The target is the elongation factor G-binding protein C-terminal treble-clef zinc-finger domain-containing protein from Actinomycetes.

Target sequence: MHALTESQIRKSLVNASMRERNALTLPADFPSLDFDDLDFLGWRDPKLPLVGYLVVPVDDRLVGIMMRQGARQPRTRPQCSFCEDVQLPNEVTFFSAKRAGAAGRKGDTVGTLLCAGFQCCANVRVRPSAIFAGDNPEAVRQRRIDALRAHVEGFARRILG

Starting binder sequence: MNGRLVWEDPERNARIFILRRRGRRFEVALPIGRDLYFLNIEARSEAEAIAKGRAEVERRLRR

The predicted pose of the binder on its target:
Amino acid sequence: MHALTESQIRKSLVNASMRERNALTLPADFPSLDFDDLDFLGWRDPKLPLVGYLVVPVDDRLVGIMMRQGARQPRTRPQCSFCEDVQLPNEVTFFSAKRAGAAGRKGDTVGTLLCAGFQCCANVRVRPSAIFAGDNPEAVRQRRIDALRAHVEGFARRILG
Amino acid sequence: MNGRLVWEDPERNARIFILRRRGRRFEVALPIGRDLYFLNIEARSEAEAIAKGRAEVERRLRR
Repeated sequence: MHALTESQIRKSLVNASMRERNALTLPADFPSLDFDDLDFLGWRDPKLPLVGYLVVPVDDRLVGIMMRQGARQPRTRPQCSFCEDVQLPNEVTFFSAKRAGAAGRKGDTVGTLLCAGFQCCANVRVRPSAIFAGDNPEAVRQRRIDALRAHVEGFARRILG
Repeated sequence: MNGRLVWEDPERNARIFILRRRGRRFEVALPIGRDLYFLNIEARSEAEAIAKGRAEVERRLRR
């Protein structure tokens, strides 16, 4: 994705108050991020570890989403909703976000299972085994990237309503 | 889920739970595929609340 500025990130938040927008803390590694390897920006707030953020390109805009790690988890083994169909070395946990606008003001939320450290962009870029990919592992990798982008965009659209 | 299951479609992995009713406000949980929606539905009856919840399910499954 295109490199983001702090101002673009803060302005992108669709489900946060002005106070929450101003309180957002950037990722600790923000100066060293390689945006060419990112399909979205996701991170935990360094000061508020149960708070997470997404910044998702949707058409010609950025959709910023403030989320909270919640206690609502399925009893089954969790699978990340964004990068599904990959073997994940990392923890997956439940995040919930207020919907944008009037729906969020009346208390409506959407929640889903996500990689706890937002590692999805790296996870889908792991080269698939030749046994599972057949003779075209780069096509399999690209399909995983495309699926990740579709899932993340779909979640952002569900927040917008 | 701690609500009362009032509708389901197992093939599409969608369910509707009523968690609480406060007059005309129904607090509803909608597990739809990999997402969990938590909605406040205004309705005059449980049947109307279920119909509104089902409309939300259909809207989400078309996207």

All structures and binding effects here are computed rather than measured.

On strand 4, binder Asp35 touches target Val110, Thr112 and Arg158, Phe38 pairs backbones with target Thr109, and Asn40 hydrogen-bonds to target Lys106 and Asp108. The binder's helical Ala55 makes no steady contact. True or false: combining Asp35→Glu, Phe38→Asp, Asn40→Glu and Ala55→Glu weakens predicted binding.

Result: True, greatly. No reliable binding mode emerges, and no single substitution can be blamed. The starting design remains the parent, which only an improved variant replaces.

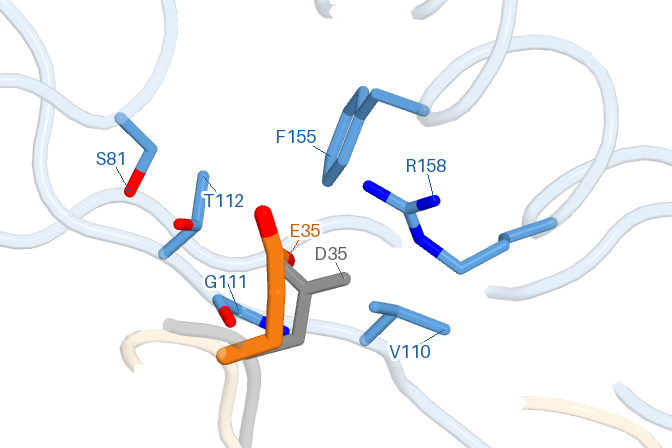
Asp35→Glu overlaid on the parent's pose near target Thr112 and Arg158, with the old side chain gray, the new orange and target residues blue. Throughout, dashed lines are the polar contacts of just the one model drawn; the discussion ignores those that don't recur across predictions.

Binder Phe38 holds target Thr109 through its backbone. If we make Phe38→Glu, do we lose affinity?

Result: No, predicted affinity rises, and this becomes the parent. The backbone bond is unchanged, so the contacts leave the gain unexplained.

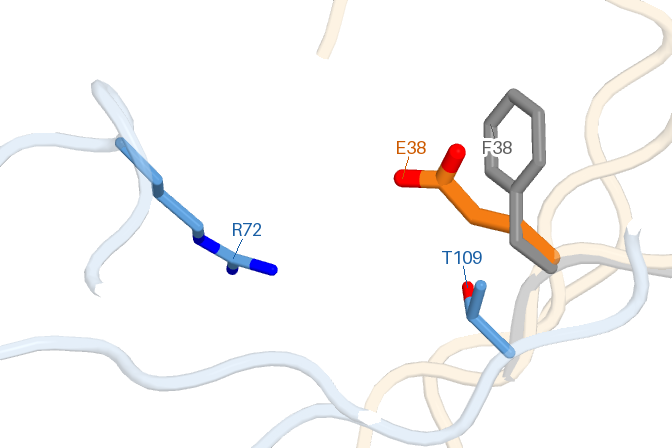
Phe38→Glu near target Arg72 and Thr109.

Binder Tyr37, on strand 4, rests against target Val110. Assume Tyr37→Gln is introduced. Is binding predicted to drop?

Result: Yes, sharply, with no dependable placement on the target. Flexible glutamine may cover the valine less well than a flat ring does.

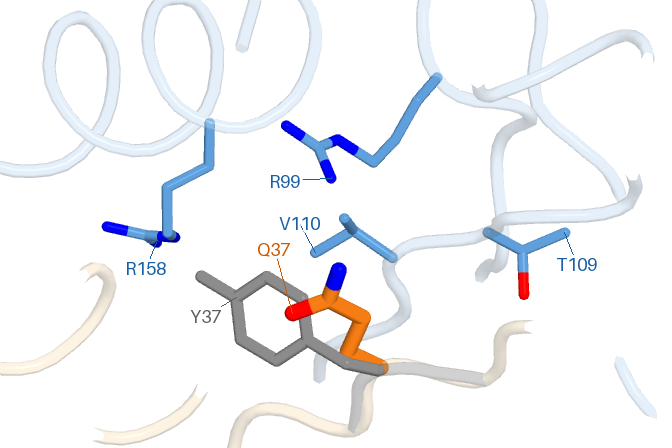
Tyr37→Gln near target Val110 and Arg158.

Is predicted binding preserved, improved or reduced following Tyr37→His, at the same contact with target Val110?

Result: Improved, and the substitution is kept. Histidine maintains the packing, consistent with a ring suiting this spot. Binder Arg60 gains a salt bridge to target Asp108, perhaps outweighing two lost links: binder Asn40's backbone bond to that aspartate and Glu56's bridge to target Arg99.

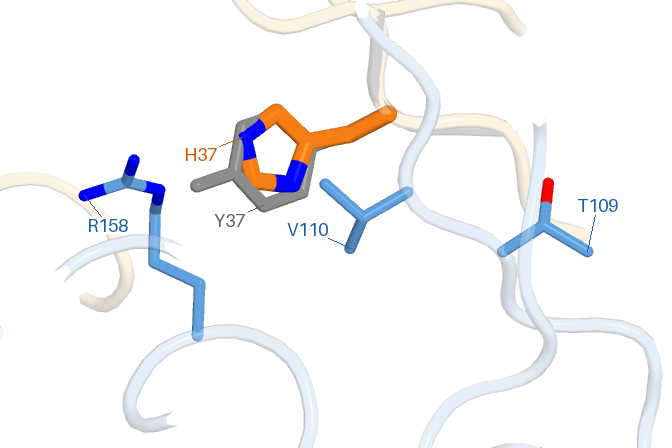
Tyr37→His near target Thr109, Val110 and Arg158.

The binder's terminal Arg63 has no steady partner. Would swapping the parent for the Arg63→Gln variant improve predicted binding?

Result: Yes, and it becomes the parent. Gln63 settles against target Gly161, and binder Arg60 against target Arg99. Removing a positive charge may ease the approach to this arginine-rich surface.

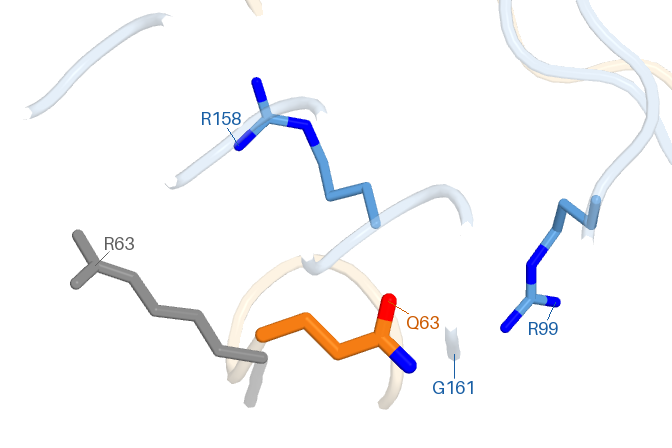
Arg63→Gln near target Arg99, Arg158 and Gly161.

Binder loop residue Arg34 touches target Ser81 and Thr112 and salt-bridges target Glu84, while Glu38 pairs with target Thr109. True or false: the variant with Arg34→Glu and Glu38→Ala is predicted to bind less tightly.

Result: True, far less tightly, with no credible complex. Repulsion from target Glu84 is plausible, though neither substitution is tested alone.

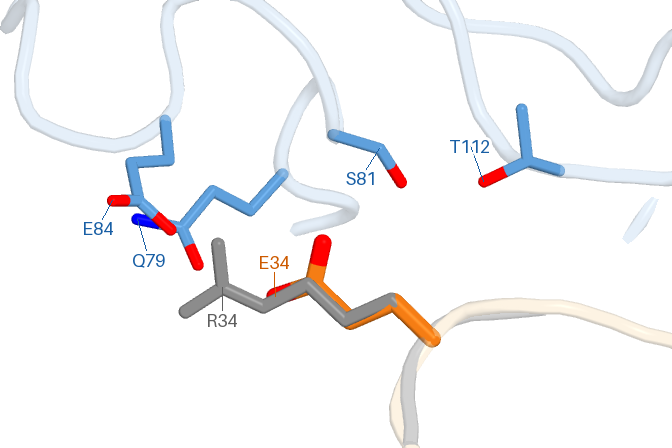
Arg34→Glu overlaid on the parent's pose near target Ser81 and Glu84.

Besides those contacts, the binder's helical Glu56 lies near target Asp108, and Gln63 touches target Gly161. If we make Arg34→Phe, Glu38→His, Glu56→Tyr and Gln63→Asp, do we lose affinity?

Result: Yes, predicted affinity falls. The backbone bonds survive, but Tyr56 only grazes the target and Asp63 loses contact. Salt bridges to target Glu84 and Asp108 disappear, which may contribute.

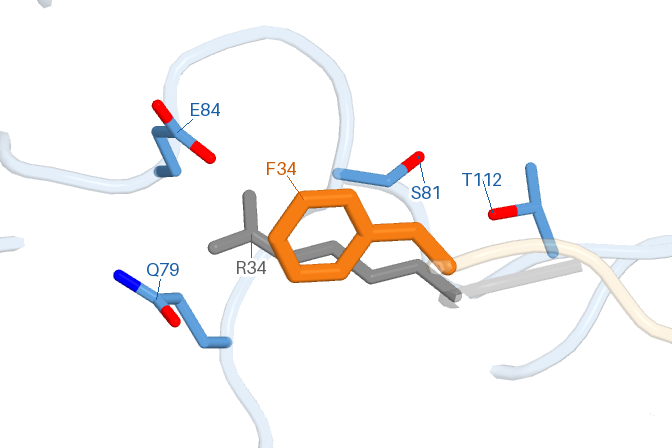
Arg34→Phe near target Ser81, Glu84 and Thr112.

Binder Arg34 and Asp35 bridge to target Glu84 and Arg158, while His37 and Gln63 touch target Val110 and Gly161. Assume Arg34→Asn, Asp35→Glu, His37→Tyr and Gln63→Arg are introduced. Is binding predicted to drop?

Result: No, it stays about level, and the parent stands. Contacts with target Glu84 and Gly161 vanish, but Glu35 adds packing against target Arg158, possibly compensating.

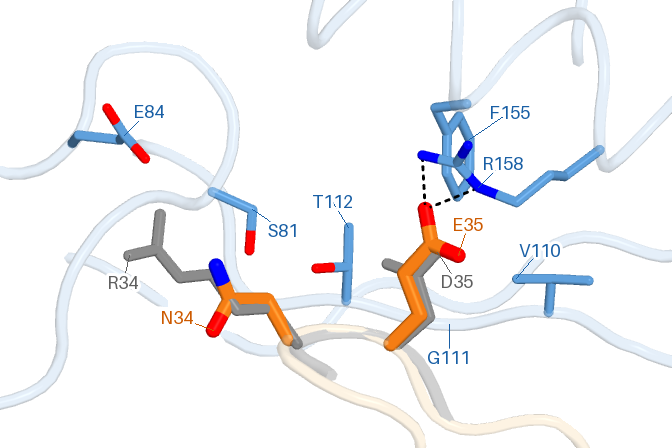
Asp35→Glu and Arg34→Asn near target Glu84, Thr112 and Arg158.

Binder His37 covers target Val110, and helical Arg60 bridges to target Asp108. Is predicted binding preserved, improved or reduced following His37→Ser and Arg60→Glu?

Result: Greatly reduced, although binder Glu60 and Glu56 both form salt bridges with target Arg99. Ser37 scarcely reaches target Val110, and binder Asp35 loses its packing there, suggesting that new charge pairs cannot replace coverage of the valine.

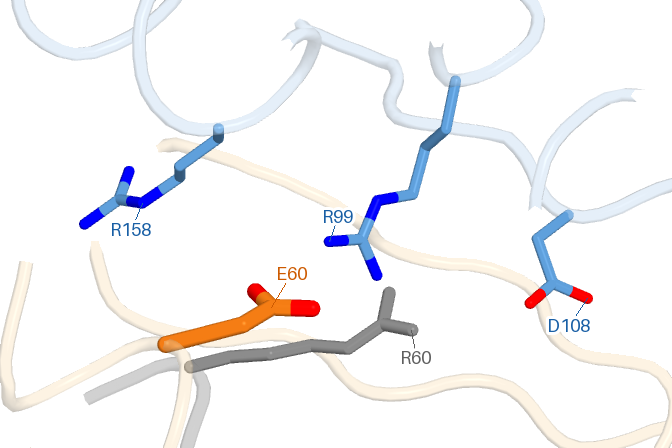
Arg60→Glu near target Arg99, Asp108 and Arg158.

Binder Arg34, His37, Glu38 and Gln63 meet target Glu84, Val110, Thr109 and Gly161, respectively. Would a variant with Arg34→Glu, His37→Tyr, Glu38→Phe and Gln63→Arg improve predicted binding?

Result: No, it is a large setback, without a trustworthy pose. Both variants carrying Glu34 fare badly, consistent with repulsion from target Glu84.

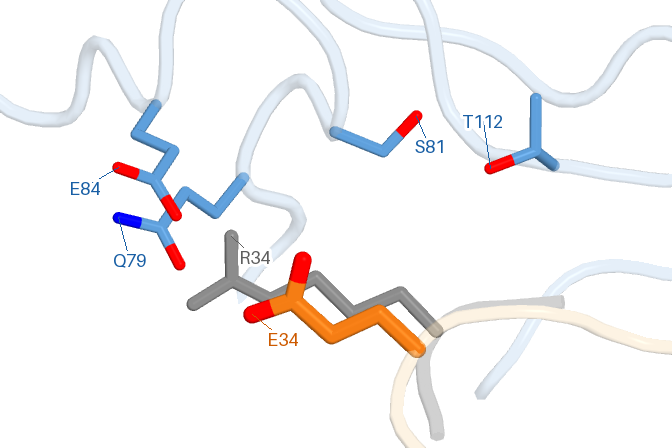
Arg34→Glu near target Ser81 and Glu84.

Binder Asp35 touches target Val110, Thr112 and Arg158, and Asn40 bonds to target Lys106's backbone. True or false: Asp35→Glu with Asn40→Trp weakens predicted binding.

Result: False; it strengthens, and both are carried forward. Glu35 gives up the hydrogen bond to target Thr112 but now lies against target Arg158 while keeping their salt bridge. Trp40 merely brushes target Lys106. Glutamate's longer reach may help, though the two effects are not separated.

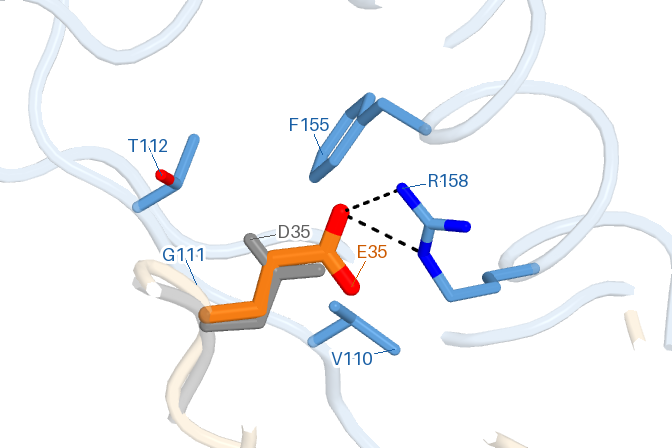
Asp35→Glu near target Val110, Thr112 and Arg158.

Binder Arg60 bridges to target Asp108 but presses against the similarly charged target Arg99. If we make Arg60→Ala, do we lose affinity?

Result: No, predicted affinity is roughly kept, and the parent stays. Ala60 just skims target Arg158. Losing an attraction and a repulsion together may balance out.

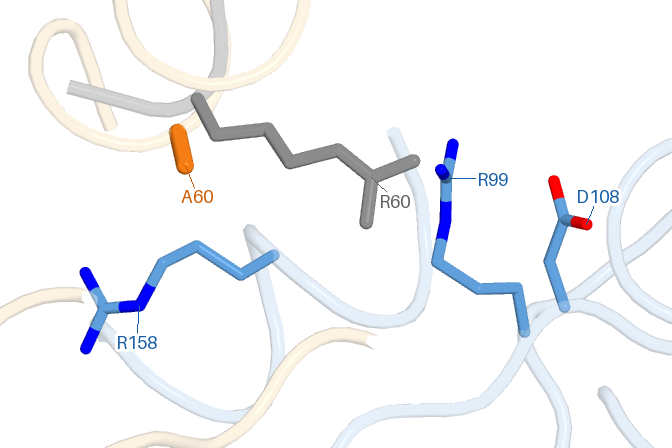
Arg60→Ala near target Arg99, Asp108 and Arg158.

Binder Leu36, on strand 4, packs against target Phe94 and pairs with target Gly111. Arg34 and Glu35 hold their salt bridges, and Glu56 grazes target Arg99. Assume Arg34→Lys, Glu35→Gln, Leu36→Ala and Glu56→Ala are introduced. Is binding predicted to drop?

Result: Yes, steeply, leaving no reliable pose. Lost charge at position 35 and lost hydrophobic bulk at 36 are both plausible causes.

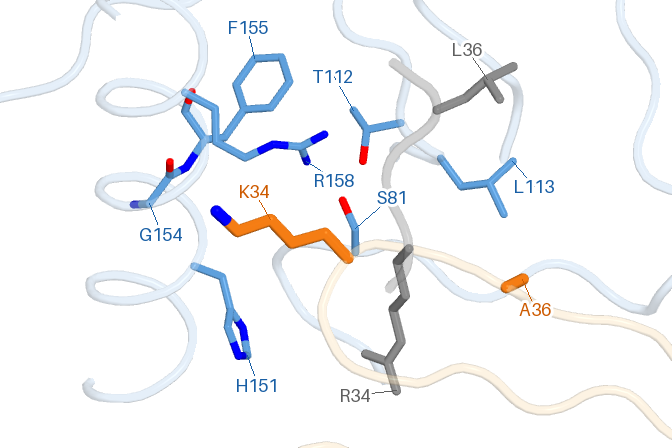
Arg34→Lys and Leu36→Ala near target Ser81, Thr112 and Phe155.

Binder Glu35 touches target Val110 and salt-bridges target Arg158. Is predicted binding preserved, improved or reduced following Glu35→Gln alone?

Result: Greatly reduced. Glutamine keeps the packing, but a hydrogen bond replaces the salt bridge, the pose shifts, and binder Gln63 leaves target Gly161. Because the side chains are similar in size, the negative charge is probably what matters.

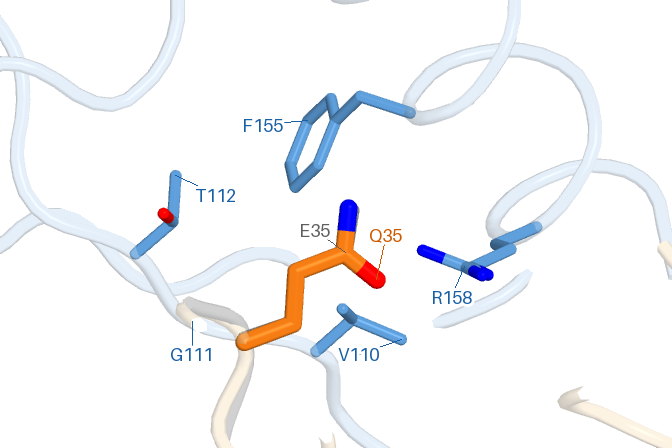
Glu35→Gln near target Val110 and Arg158.

Binder Glu27, on strand 3, has no steady contact. Glu38 pairs with target Thr109 and here bridges to target Arg72, while Leu39 (strand 4) and Arg60 meet target Asp108. Would a variant with Glu27→Arg, Glu38→Phe, Leu39→Asn and Arg60→Ala improve predicted binding?

Result: Yes, and it becomes the parent. Arg27 hydrogen-bonds to target Gly107's backbone, Asn39 to target Asp108, and binder Trp40's backbone to target Lys106 and Asp108. Together, these bonds along the target loop may outweigh the lost salt bridges.

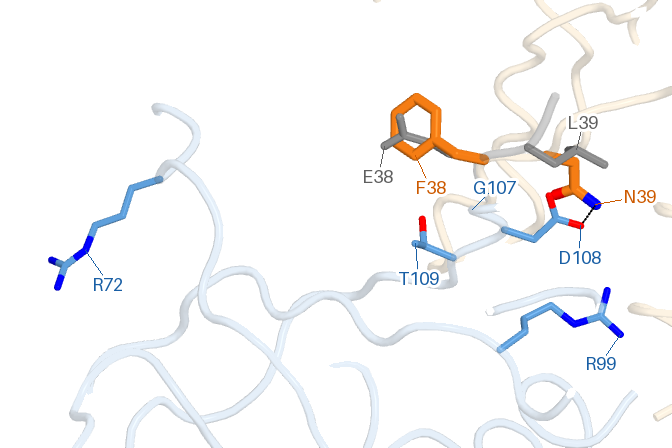
Glu38→Phe and Leu39→Asn near target Arg72, Asp108 and Thr109.

Binder Trp40 holds target Lys106 and Asp108 through its backbone. True or false: the Trp40→Glu variant is predicted to bind less tightly.

Result: False; binding is roughly equal, and the parent remains. Glu40 keeps those bonds and leans on target Lys106, so the large ring seems dispensable.

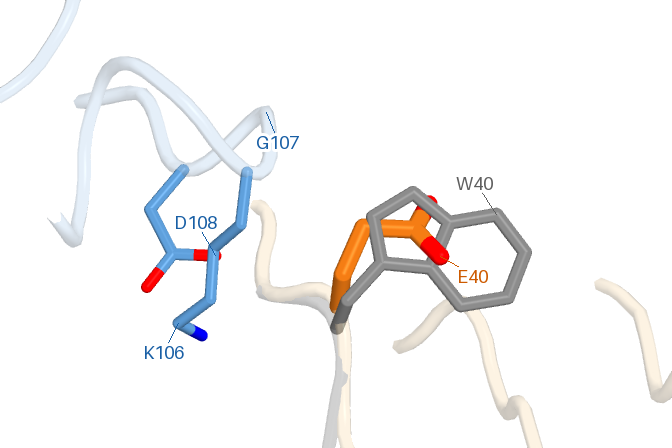
Trp40→Glu near target Lys106, Gly107 and Asp108.

Binder Arg27 and Phe38 bond to the backbones of target Gly107 and Thr109. If we make Arg27→Thr and Phe38→Ile, do we lose affinity?

Result: Yes, predicted affinity falls sharply, and no convincing complex forms. Threonine may be too short to reach the target loop, though isoleucine could also contribute.

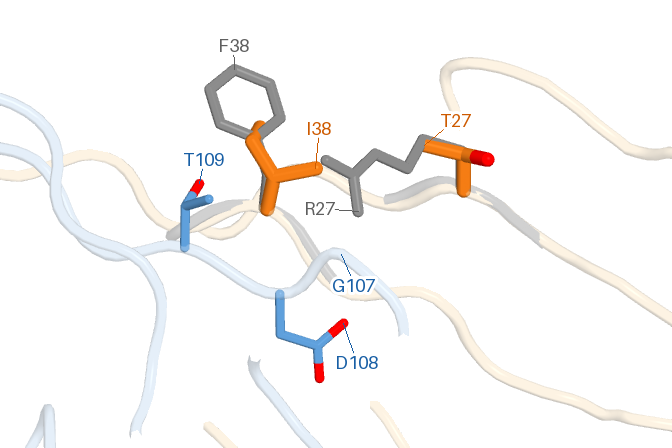
Phe38→Ile and Arg27→Thr overlaid on the parent's pose near target Gly107, Asp108 and Thr109.

Assume Phe38→Lys is introduced at that same backbone pairing with target Thr109. Is binding predicted to drop?

Result: No, it stays about level, and the parent is retained. The pairing persists, probably because it needs no particular side chain.

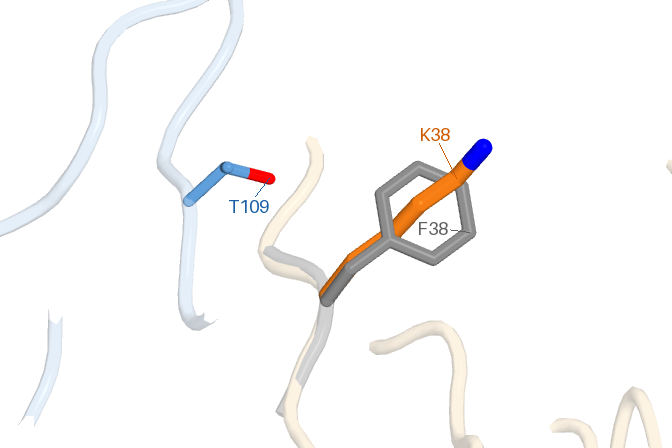
Phe38→Lys near target Thr109.

The best design carries Glu27→Arg, Asp35→Glu, Tyr37→His, Leu39→Asn, Asn40→Trp, Arg60→Ala and Arg63→Gln. It is predicted to bind far better than the start, with a confidently modelled interface.

Its sequence: MNGRLVWEDPERNARIFILRRRGRRFRVALPIGRELHFNWIEARSEAEAIAKGRAEVERALRQ

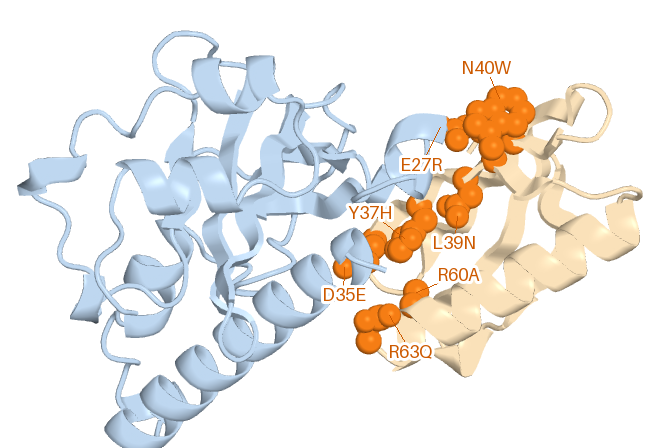
The final complex, with the target pale blue, the binder pale orange and side chains that differ from the start as orange spheres.

The predictions favor a binder whose strand 4 pairs backbones with target Thr109 and Gly111. The clearest side-chain preferences are an acid at binder position 35, facing target Arg158, and a ring at 37, preferably histidine, over target Val110. Neutral glutamine is favored over arginine at 63.

The best design also sets binder Arg34 against target Glu84, Leu36 against target Phe94, and Arg27 and Asn39 along target Gly107 and Asp108, although none is tested alone. Binder positions 38 and 40 act mainly through the backbone and accept varied side chains, and 60 tolerates alanine. The predictions argue against neutralizing position 35 or removing the ring at 37 and, less directly, against an acid at 34 or shorter side chains at 27 and 36.